# Antibody Fv variants against an archaeal nascent polypeptide-associated complex protein

Target, nascent polypeptide-associated complex protein from Archaea: MFKMNPSDMKKMMKRMGINVDVEEVKDAERVLIETSGDKNFVVEQPSVTFLKMKGQTIIYVIGSLKEIEKEETTHQKRELEILEDDVQLVAAEAGVSLEEARKALEITNGDIAQAIMLLSAKKG

Starting Fv, numbered sequentially along each chain: VH: QVQLQQSGPRLVRPSQTLSLTCAISGDSVTNNSYGWSWIRQSPSRGLEWLGRTFYIGRALNYYAVSVKSRITVNPDTSRNQFTLQLNSVTPEDTALYYCARAPLRSGRASVFAYWGQGTLVTVSS VL: QSALTQPASVSGSPGQSITISCTGTSSDVGAVKYVSWYQQHPDKAPKVLLYDVSKRPSGVSSRFSGSKSGNTASLTISGLQAEDQADYHCSSLGDDLTVVFGGGTKLTVL

Predicted structure:
């Protein structure tokens, strides 16, 4: 698919008799499509352009489309702050270093039980 | 719908063991996303968290310092419940006892969104 | 050993705003970092009003708001209503997955 800048898109649409306001989203990090089905879709680091017409907006997205499981969506914010006391607890319970415990808590999004279980499974 | 239903005696004599049970419906005591706690309330001390258990193939337990020497909290995976045992009670253990659930996510362990109905336990001779 | 200090009582008139404080009793600033607030009407279990200092669960009125400054968390109730008359409790984390509650605050609506 060709990548067009907003100016070229507006010019093309105007030649077709369509008056449209074109806006590029310069800092787009991802586009997430949530569905009623078992999976969602994501485009990481996309090129995103809004084509604004009377009463409607068309969103033009260019990038690699990936299917993801619903539990992998980003509406679980990654703004958690992992408490140092929890890192120490996980390290003690799993018998690992503080660095390993912190990484496990980061991987599990702060889930303490899952972090302990993840680390205990690695002991093999 | 998660519901916590408490049961146990309402009168306990000094020096005996206070035993309470919290039956869980709509969730499992083995759900390792959550911890299962006992909290009591009295006019003199307000709300007081006593201890929690969570299950990862074995029970892990954490207790308040004030009762650590006398308390046991146990999951019962076969009956989908958890219990409180508080040994050597005195009249100062008279309180309204609650069971409650909170997440085991870092920073969220004090967010008790689900509570049992409460059991008023009197310790008196 | 950390405890949370709340005023024993506060009062306000309908339509006013009131604030209830929750202050850590040690210099451990982390004691109020993940503060939750509970409302408790007579003969009922506490109900979560706020978590993470200021986040509201679904179904809790936007009249309830929270903030933190230093070692003190605050619950603010705007547009005070008669049904807001209740006990209010704060909680936070202690060491090793332990939990600390404040002493509670009785709110009277005059």
């Amino acid at each position: 698919m060709f990548k067009m800048n907003p100016s070229d898109m507006k010019k093309m649409m105007k030649r077709m008799g369509i008056n449209v306001d074109v806006e590029e989203v310069k800092d787009a990090e991802r586009v997430l499509i949530e569905t009623s089905g078992d999976k969602n879709f994501v485009v990481e680091q996309p090129s995103v352009t809004f084509l604004k017409m009377k009463g409607q907006t068309i969103i033009y997205v260019i990038g690699s489309l990936k299917e993801i499981e619903k539990e992998e969506t980003t509406h679980q914010k990654r703004e958690l702050e992992i408490l140092e006391d929890d890192v120490q607890l996980v390290a003690a319970e799993a018998g690992v270093s503080l660095e390993e415990a912190r990484k496990a808590l980061e991987i599990t999004n702060g889930d303490i039980a899952q972090a302990i279980m993840l680390l205990s499974a690695k002991k093999g | 719908q998660v519901q916590l239903q408490q049961s146990g005696p309402r009168l306990v004599r000094p020096s005996q063991t206070l035993s309470l049970t919290c039956a869980i419906s709509g969730d499992s005591v083995t759900n390792n996303s959550y911890g299962w706690s006992w909290i009591r309330q009295s006019p003199s001390r307000g709300l007081e968290w006593l201890g929690r258990t969570f299950y990862i193939g074995r029970a892990l337990n954490y207790y308040a310092v004030s009762v650590k020497s006398r308390i046991t909290v146990n999951p019962d995976t076969s009956r989908n419940q958890f219990t409180l045992q508080l040994n050597s009670v005195t009249p100062e253990d008279t309180a309204l006892y609650y069971c409650a659930r909170a997440p085991l996510r870092s920073g969220r362990a004090s967010v008790f969104a689900y509570w049992g109905q409460g059991t008023l336990v009197t310790v008196s001779s | 050993q950390s405890a949370l200090t709340q005023p024993a009582s506060v009062s306000g008139s309908p339509g006013q705003s009131i604030t209830i404080s929750c202050t850590g009793t040690s210099s451990d600033v982390g004691a109020v970092k993940y503060v939750s607030w509970y409302q408790q009407h007579p003969d009922k279990a506490p109900k979560v009003l706020l978590y993470d200092v200021s986040k509201r669960p679904s179904g809790v009125s936007s009249r309830f708001s929270g903030s933190k400054s230093g070692n003190t968390a605050s619950l603010t109730i705007s547009g005070l209503q008669a049904e807001d008359q209740a006990d209010y409790h704060c909680s936070s984390l202690g060491d090793d997955l332990t939990v600390v509650f404040g002493g509670g605050t009785k709110l009277t609506v005059l």

All structures and outcomes here were predicted computationally, and none was tested by experiment.

## 1. Heavy Phe54Leu and heavy Arg105Pro

In the starting design, the first reference, heavy Phe54 lay against target Ala113 and Ile116, while heavy Arg105 touched target Gly110 and hydrogen-bonded to the Asn109 backbone. Predicted affinity fell sharply, and the variant could not be placed reliably. Leucine may have covered the target helix poorly, or proline may have distorted CDR-H3.

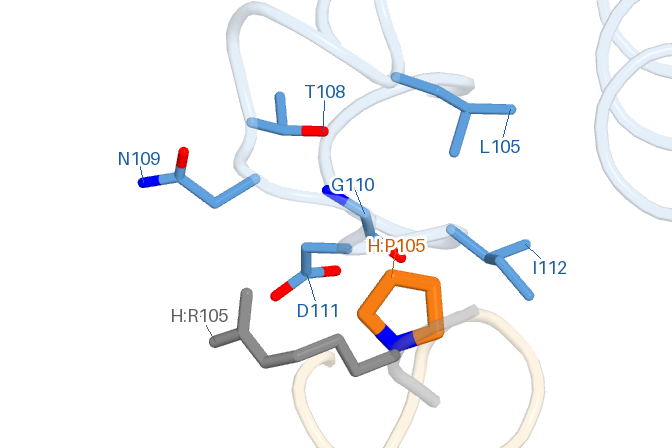
Heavy Arg105Pro on the reference pose near target Asn109 and Gly110, with the old side chain gray, the new orange and target residues blue. In every panel, a dashed line is a polar contact in that particular model; the discussion ignores those that don't recur across predictions.

## 2. Heavy Ser33Leu and light Lys55Arg

Heavy Ser33 grazed target Asp111, and light Lys55 had no consistent partner. The variant was superior by the score and became the reference. Heavy Leu33 brushed target Asp111 and Gln114, and light Arg55 just reached target Gln45. Elsewhere, heavy Arg101 gained a salt bridge to target Asp27, and heavy Gln1 and Arg108 met target Glu23 and Glu29, respectively. These may have helped, since the mutated residues' own contacts explained little.

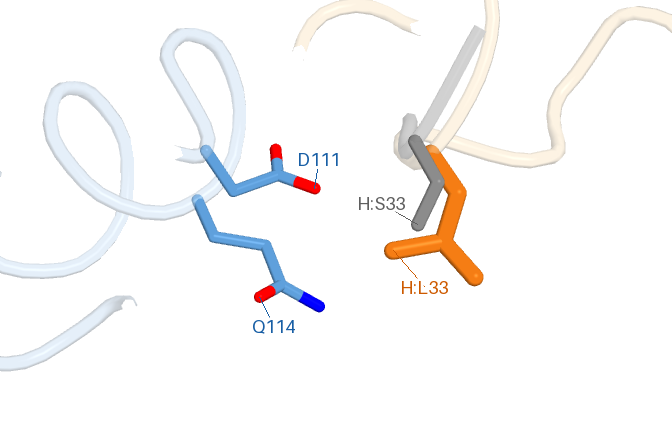
Heavy Ser33Leu beside target Asp111 and Gln114, with the old binder overlaid on the new pose.

## 3. Light Arg55Pro and light Leu97Asp

Light Arg55 skimmed target Gln45, whereas light Leu97 rested on target Leu89 and Ile112. The pair proved far inferior by the score, with no dependable binding geometry. Burying a carboxylate against hydrophobic residues was probably costly, although proline might also have disturbed CDR-L2.

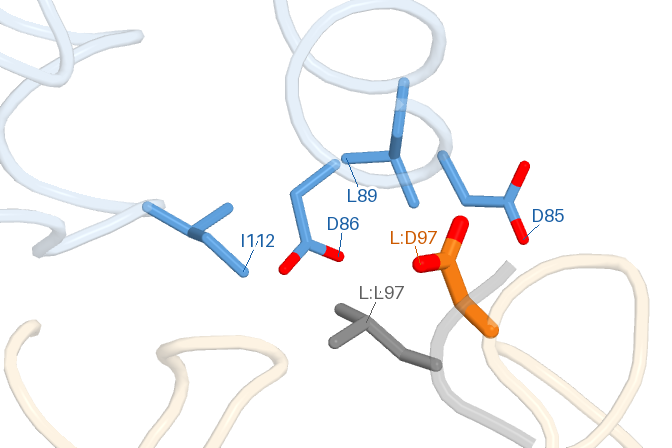
Light Leu97Asp on the reference pose, near target Asp85, Asp86, Leu89 and Ile112.

## 4. Heavy Ser106Leu

Heavy Ser106, in CDR-H3, fitted against target Asp86 and Gly110, hydrogen-bonding to Asp86 and to the backbones of Leu83 and Gly110. This single mutation caused a large fall in predicted affinity and left the pose uncertain. Leucine has no hydroxyl for hydrogen bonding and was probably too bulky for the site.

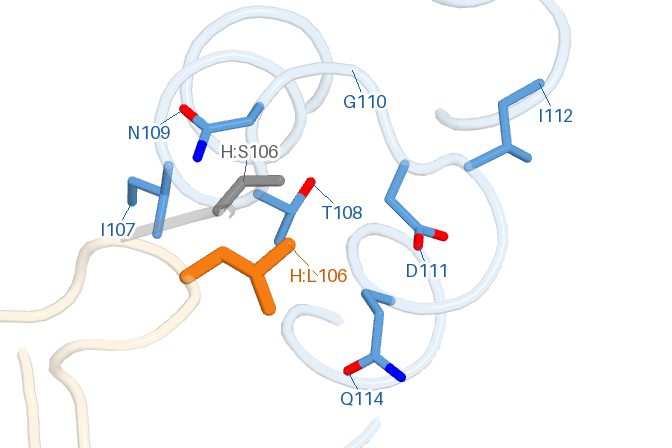
Heavy Ser106Leu with target Ile107 through Ile112 and Gln114.

## 5. Heavy Ile56Gln

Heavy Ile56, in CDR-H2, covered a helical patch formed by target Ala113, Ile116 and Met117. With glutamine, predicted affinity dropped steeply, and no trustworthy complex emerged. A polar amide was likely a poor match for this nonpolar surface.

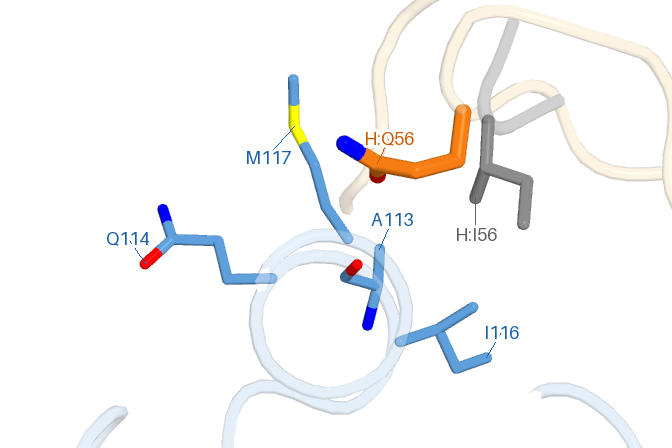
Heavy Ile56Gln with target Ala113, Gln114, Ile116 and Met117.

## 6. Heavy Phe54Trp and light Asp95Pro

Heavy Phe54 contacted target Ala113 and Ile116, and light Asp95 sat near the like charge of target Asp85. By the score, the variant was inferior. Heavy Trp54 additionally reached target Ile112, while light Pro95 made no lasting contact. Despite some gains elsewhere, hydrogen bonds from heavy Leu104 to target Ile112 and heavy Ser106 to target Leu83 disappeared. The larger ring may have displaced CDR-H3, but this variant alone could not separate the mutations.

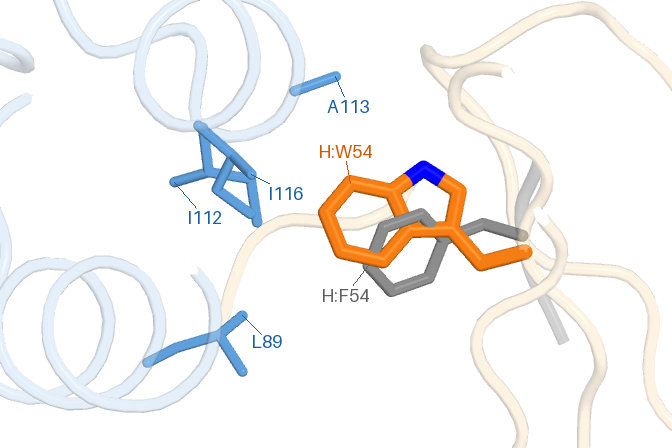
Heavy Phe54Trp with target Leu89, Ile112, Ala113 and Ile116.

## 7. Light Asp95Pro

Light Asp95, the CDR-L3 neighbor of target Asp85, was now mutated alone. Predicted affinity rose, making this the reference. Light Pro95 settled against target Asp85, light Lys33 formed a salt bridge with that same aspartate, and light Leu93 met target Leu83. Relief of charge repulsion was the likely reason, and the result implicated tryptophan in the decline of variant 6.

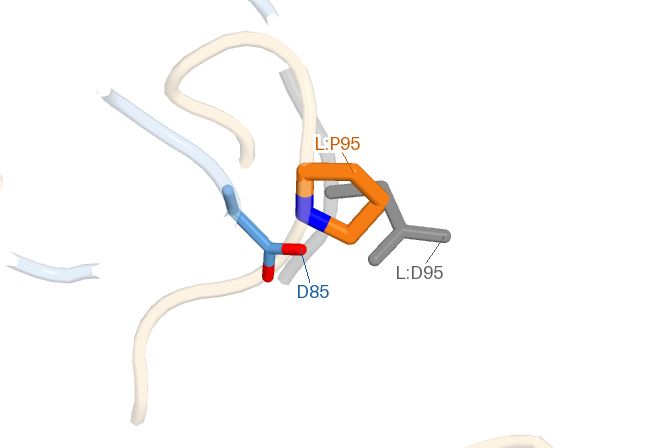
Light Asp95Pro beside target Asp85.

## 8. Heavy Tyr114Gln and light Leu97Ser

Heavy Tyr114 leaned on target Lys26 and hydrogen-bonded to its backbone; light Leu97 covered target Leu89 and Ile112. The result was far inferior by the score. In a shifted pose, heavy Gln114 had no stable partner, light Ser97 only grazed target Leu89, and heavy Arg101 and Arg108 lost their salt bridges to target Asp27 and Glu29. Reduced packing at either mutated site could have been responsible.

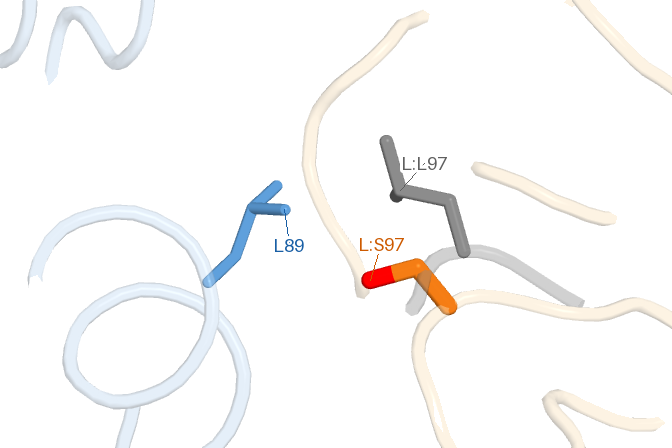
Light Leu97Ser near target Leu89, with the old binder overlaid on the new pose.

## 9. Heavy Ser106Leu

This mutation recurred in the reference carrying light Pro95, where heavy Ser106 still bonded to target Leu83, Asp86 and Gly110. Again predicted affinity fell heavily, with no reliable placement. The improved light chain apparently could not compensate for losing the serine.

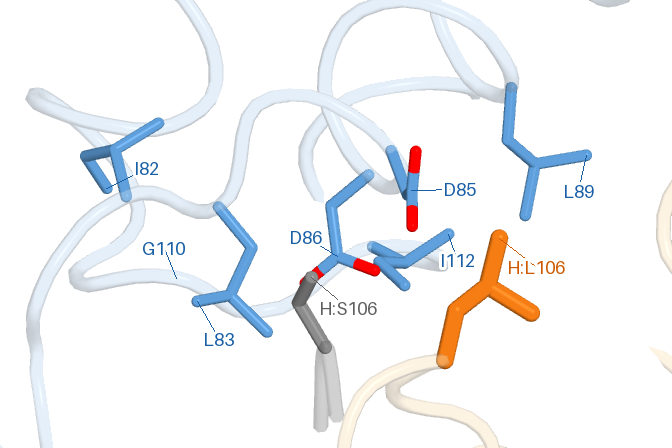
Heavy Ser106Leu among target Ile82, Leu83, Asp86 and Gly110.

## 10. Heavy Leu104Met and light Ser58Phe

Heavy Leu104 shared a backbone hydrogen bond with target Ile112. Light Ser58, in CDR-L2, touched target Ser47 and bonded to the Pro46 backbone. A large fall in predicted affinity followed. Heavy Met104 kept the backbone bond, but light Phe58 disengaged and the pose moved, separating heavy Asn32, Phe54 and Arg101 from target Met117, Ile116 and Asp27, respectively. Either the lost hydroxyl or methionine's different shape might have driven the shift.

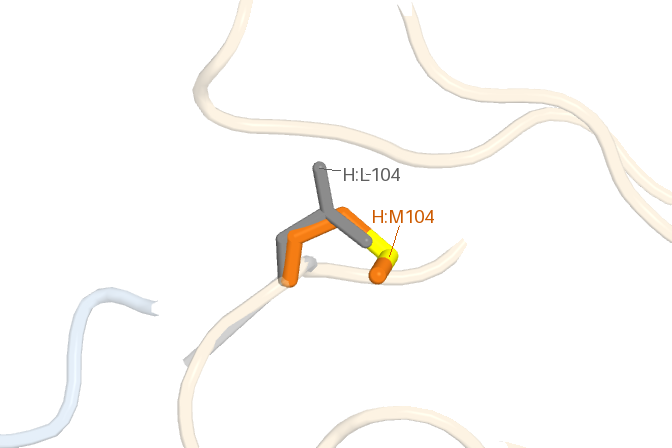
Heavy Leu104Met, with the old binder overlaid on the new pose and no target residue near enough to draw.

## 11. Heavy Ile56Val

Heavy Ile56, lying over target Ala113, Ile116 and Met117, was shortened by one carbon. Predicted affinity was essentially unchanged, and the reference stayed. Valine kept the same partners, suggesting that branched, nonpolar character mattered more than exact length.

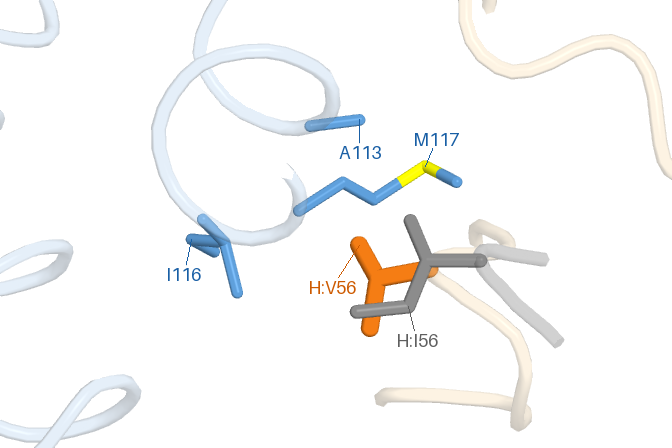
Heavy Ile56Val with target Ala113, Ile116 and Met117.

## 12. Heavy Ser106Leu and light Lys33Thr

Heavy Ser106 held its hydrogen bonds to target Leu83, Asp86 and Gly110, and light Lys33 paired with target Asp85. The variant was far inferior by the score, and its pose was unresolved. Leucine had already been damaging alone, so the cost of removing the lysine's charge could not be judged.

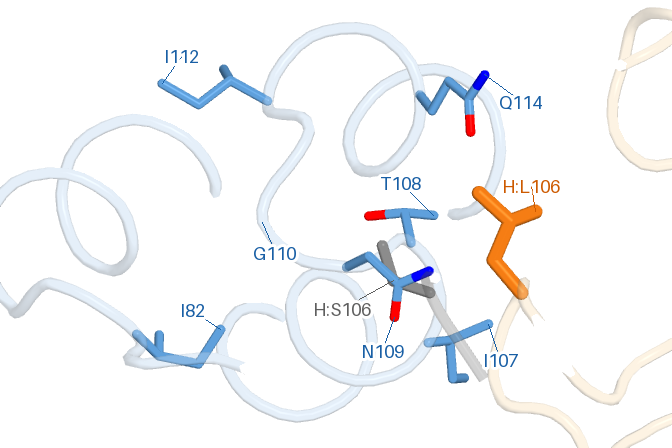
Heavy Ser106Leu with target Ile82, Asn109, Gly110 and Ile112.

## 13. Heavy Arg105Ile and light Asp96Ala

Heavy Arg105 contacted target Gly110 and the Asn109 backbone, while light Asp96 brushed target Leu89. Predicted affinity rose, and both mutations entered the reference. Heavy Ile105 retained only the Gly110 contact, and light Ala96 still grazed target Leu89. The pose shifted, with heavy Asn32 gaining a hydrogen bond to target Gln114 and the salt bridges to target Asp27 and Glu29 disappearing. Removing negative charge near an acidic helix may have helped, as may isoleucine's compact shape, but neither was tested alone.

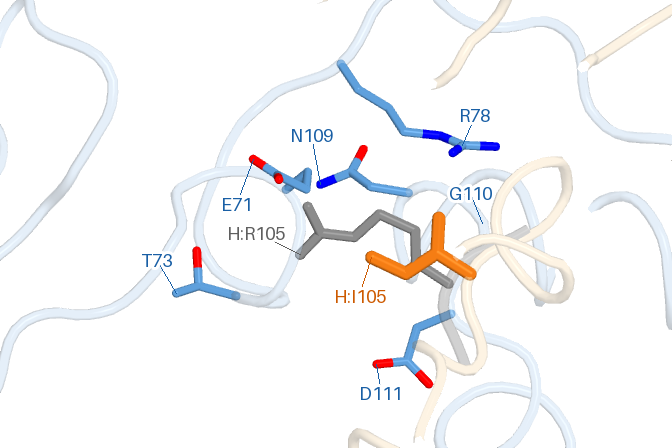
Heavy Arg105Ile near target Arg78, Asn109 and Gly110, with the old binder overlaid on the new pose.

## 14. Heavy Ile56Glu and light Gly94Lys

Heavy Ile56 sat on target Ala113, Ile116 and Met117, and light Gly94 lay just within reach of target Asp85. Together the mutations sent predicted affinity far down, leaving no credible pose. Glutamate probably suited the nonpolar patch no better than glutamine had, though lysine could also have crowded CDR-L3.

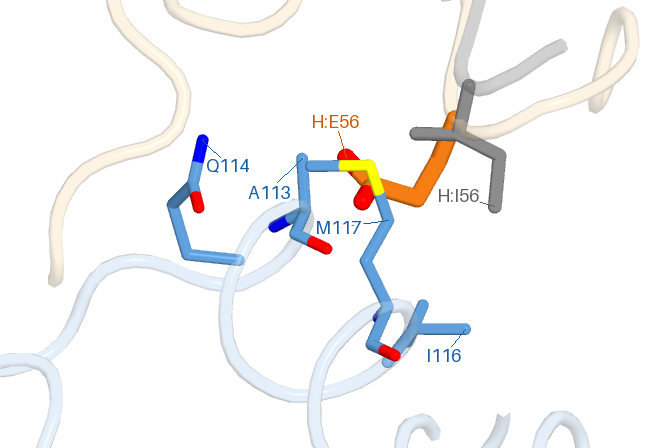
Heavy Ile56Glu on the reference pose, beside target Ala113, Ile116 and Met117.

## 15. Heavy Gly35Ser

Heavy Gly35, in CDR-H1, made no persistent contact with the target. The variant was about level by the score and was not carried forward. Serine found no partner either, which probably explained the neutral result.

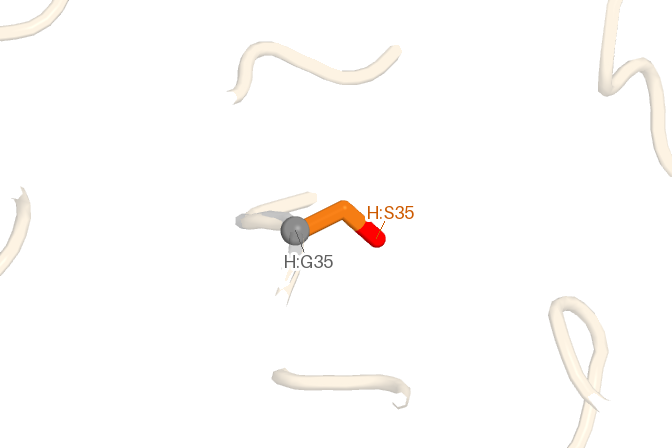
Heavy Gly35Ser, with no target residue near enough to draw.

## 16. Heavy Asn32Tyr and light Tyr34Asn

Heavy Asn32 hydrogen-bonded to target Gln114 and touched Met117. Light Tyr34 lay along target Leu80, Glu81 and Leu83, bonding to the Glu81 backbone. Predicted affinity fell greatly, and the complex could not be modelled with confidence. Tyrosine may have crowded the target helix, or asparagine may have been too short to cover the target loop.

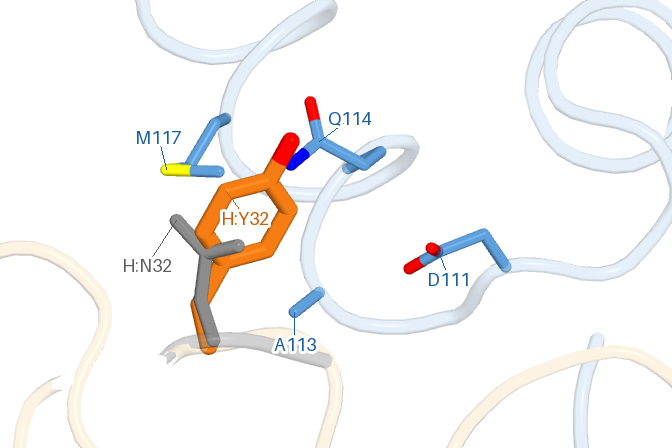
Heavy Asn32Tyr on the reference pose, near target Gln114 and Met117.

## The best design and what the predictions favored

Variant 13 was the best overall: VH: QVQLQQSGPRLVRPSQTLSLTCAISGDSVTNNLYGWSWIRQSPSRGLEWLGRTFYIGRALNYYAVSVKSRITVNPDTSRNQFTLQLNSVTPEDTALYYCARAPLISGRASVFAYWGQGTLVTVSS VL: QSALTQPASVSGSPGQSITISCTGTSSDVGAVKYVSWYQQHPDKAPKVLLYDVSRRPSGVSSRFSGSKSGNTASLTISGLQAEDQADYHCSSLGPALTVVFGGGTKLTVL

It carried heavy Ser33Leu and Arg105Ile with light Lys55Arg, Asp95Pro and Asp96Ala. It was far superior to the start by the score, and its interface was predicted with moderate confidence.

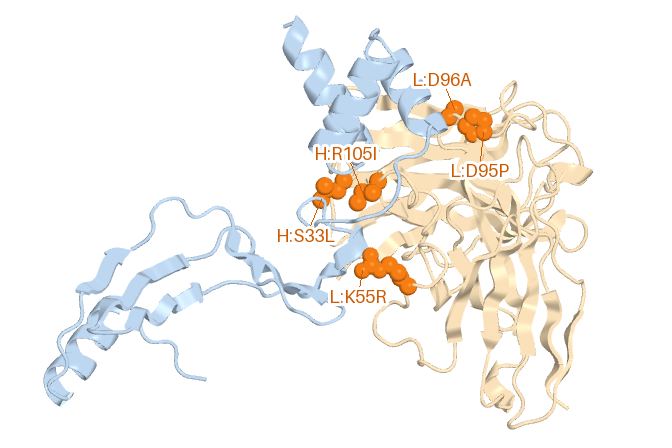
The final complex, with the target pale blue, the binder pale orange and side chains that differ from the start as orange spheres.

The predictions favored nonpolar cover for the target's helices: phenylalanine at heavy 54 and isoleucine or valine at heavy 56 over the patch of target Ala113, Ile116 and Met117, and leucine at light 97 against target Leu89 and Ile112. Heavy 106 called for a small hydrogen-bonding serine among target Leu83, Asp86 and Gly110. Beside target Asp85, uncharged proline at light 95 was preferred to aspartate.

The best design also kept heavy Asn32 at target Gln114, heavy Tyr62 at target Glu93, the heavy Leu104 backbone at target Ile112, and light Tyr34 along the loop around target Glu81. Evidence for these, as for light Leu97 and heavy Ile105, was less direct because none was varied alone.

The predictions argued against polar or charged residues on the hydrophobic patches, added bulk at heavy 54 or 106, and negative charge facing target Asp85.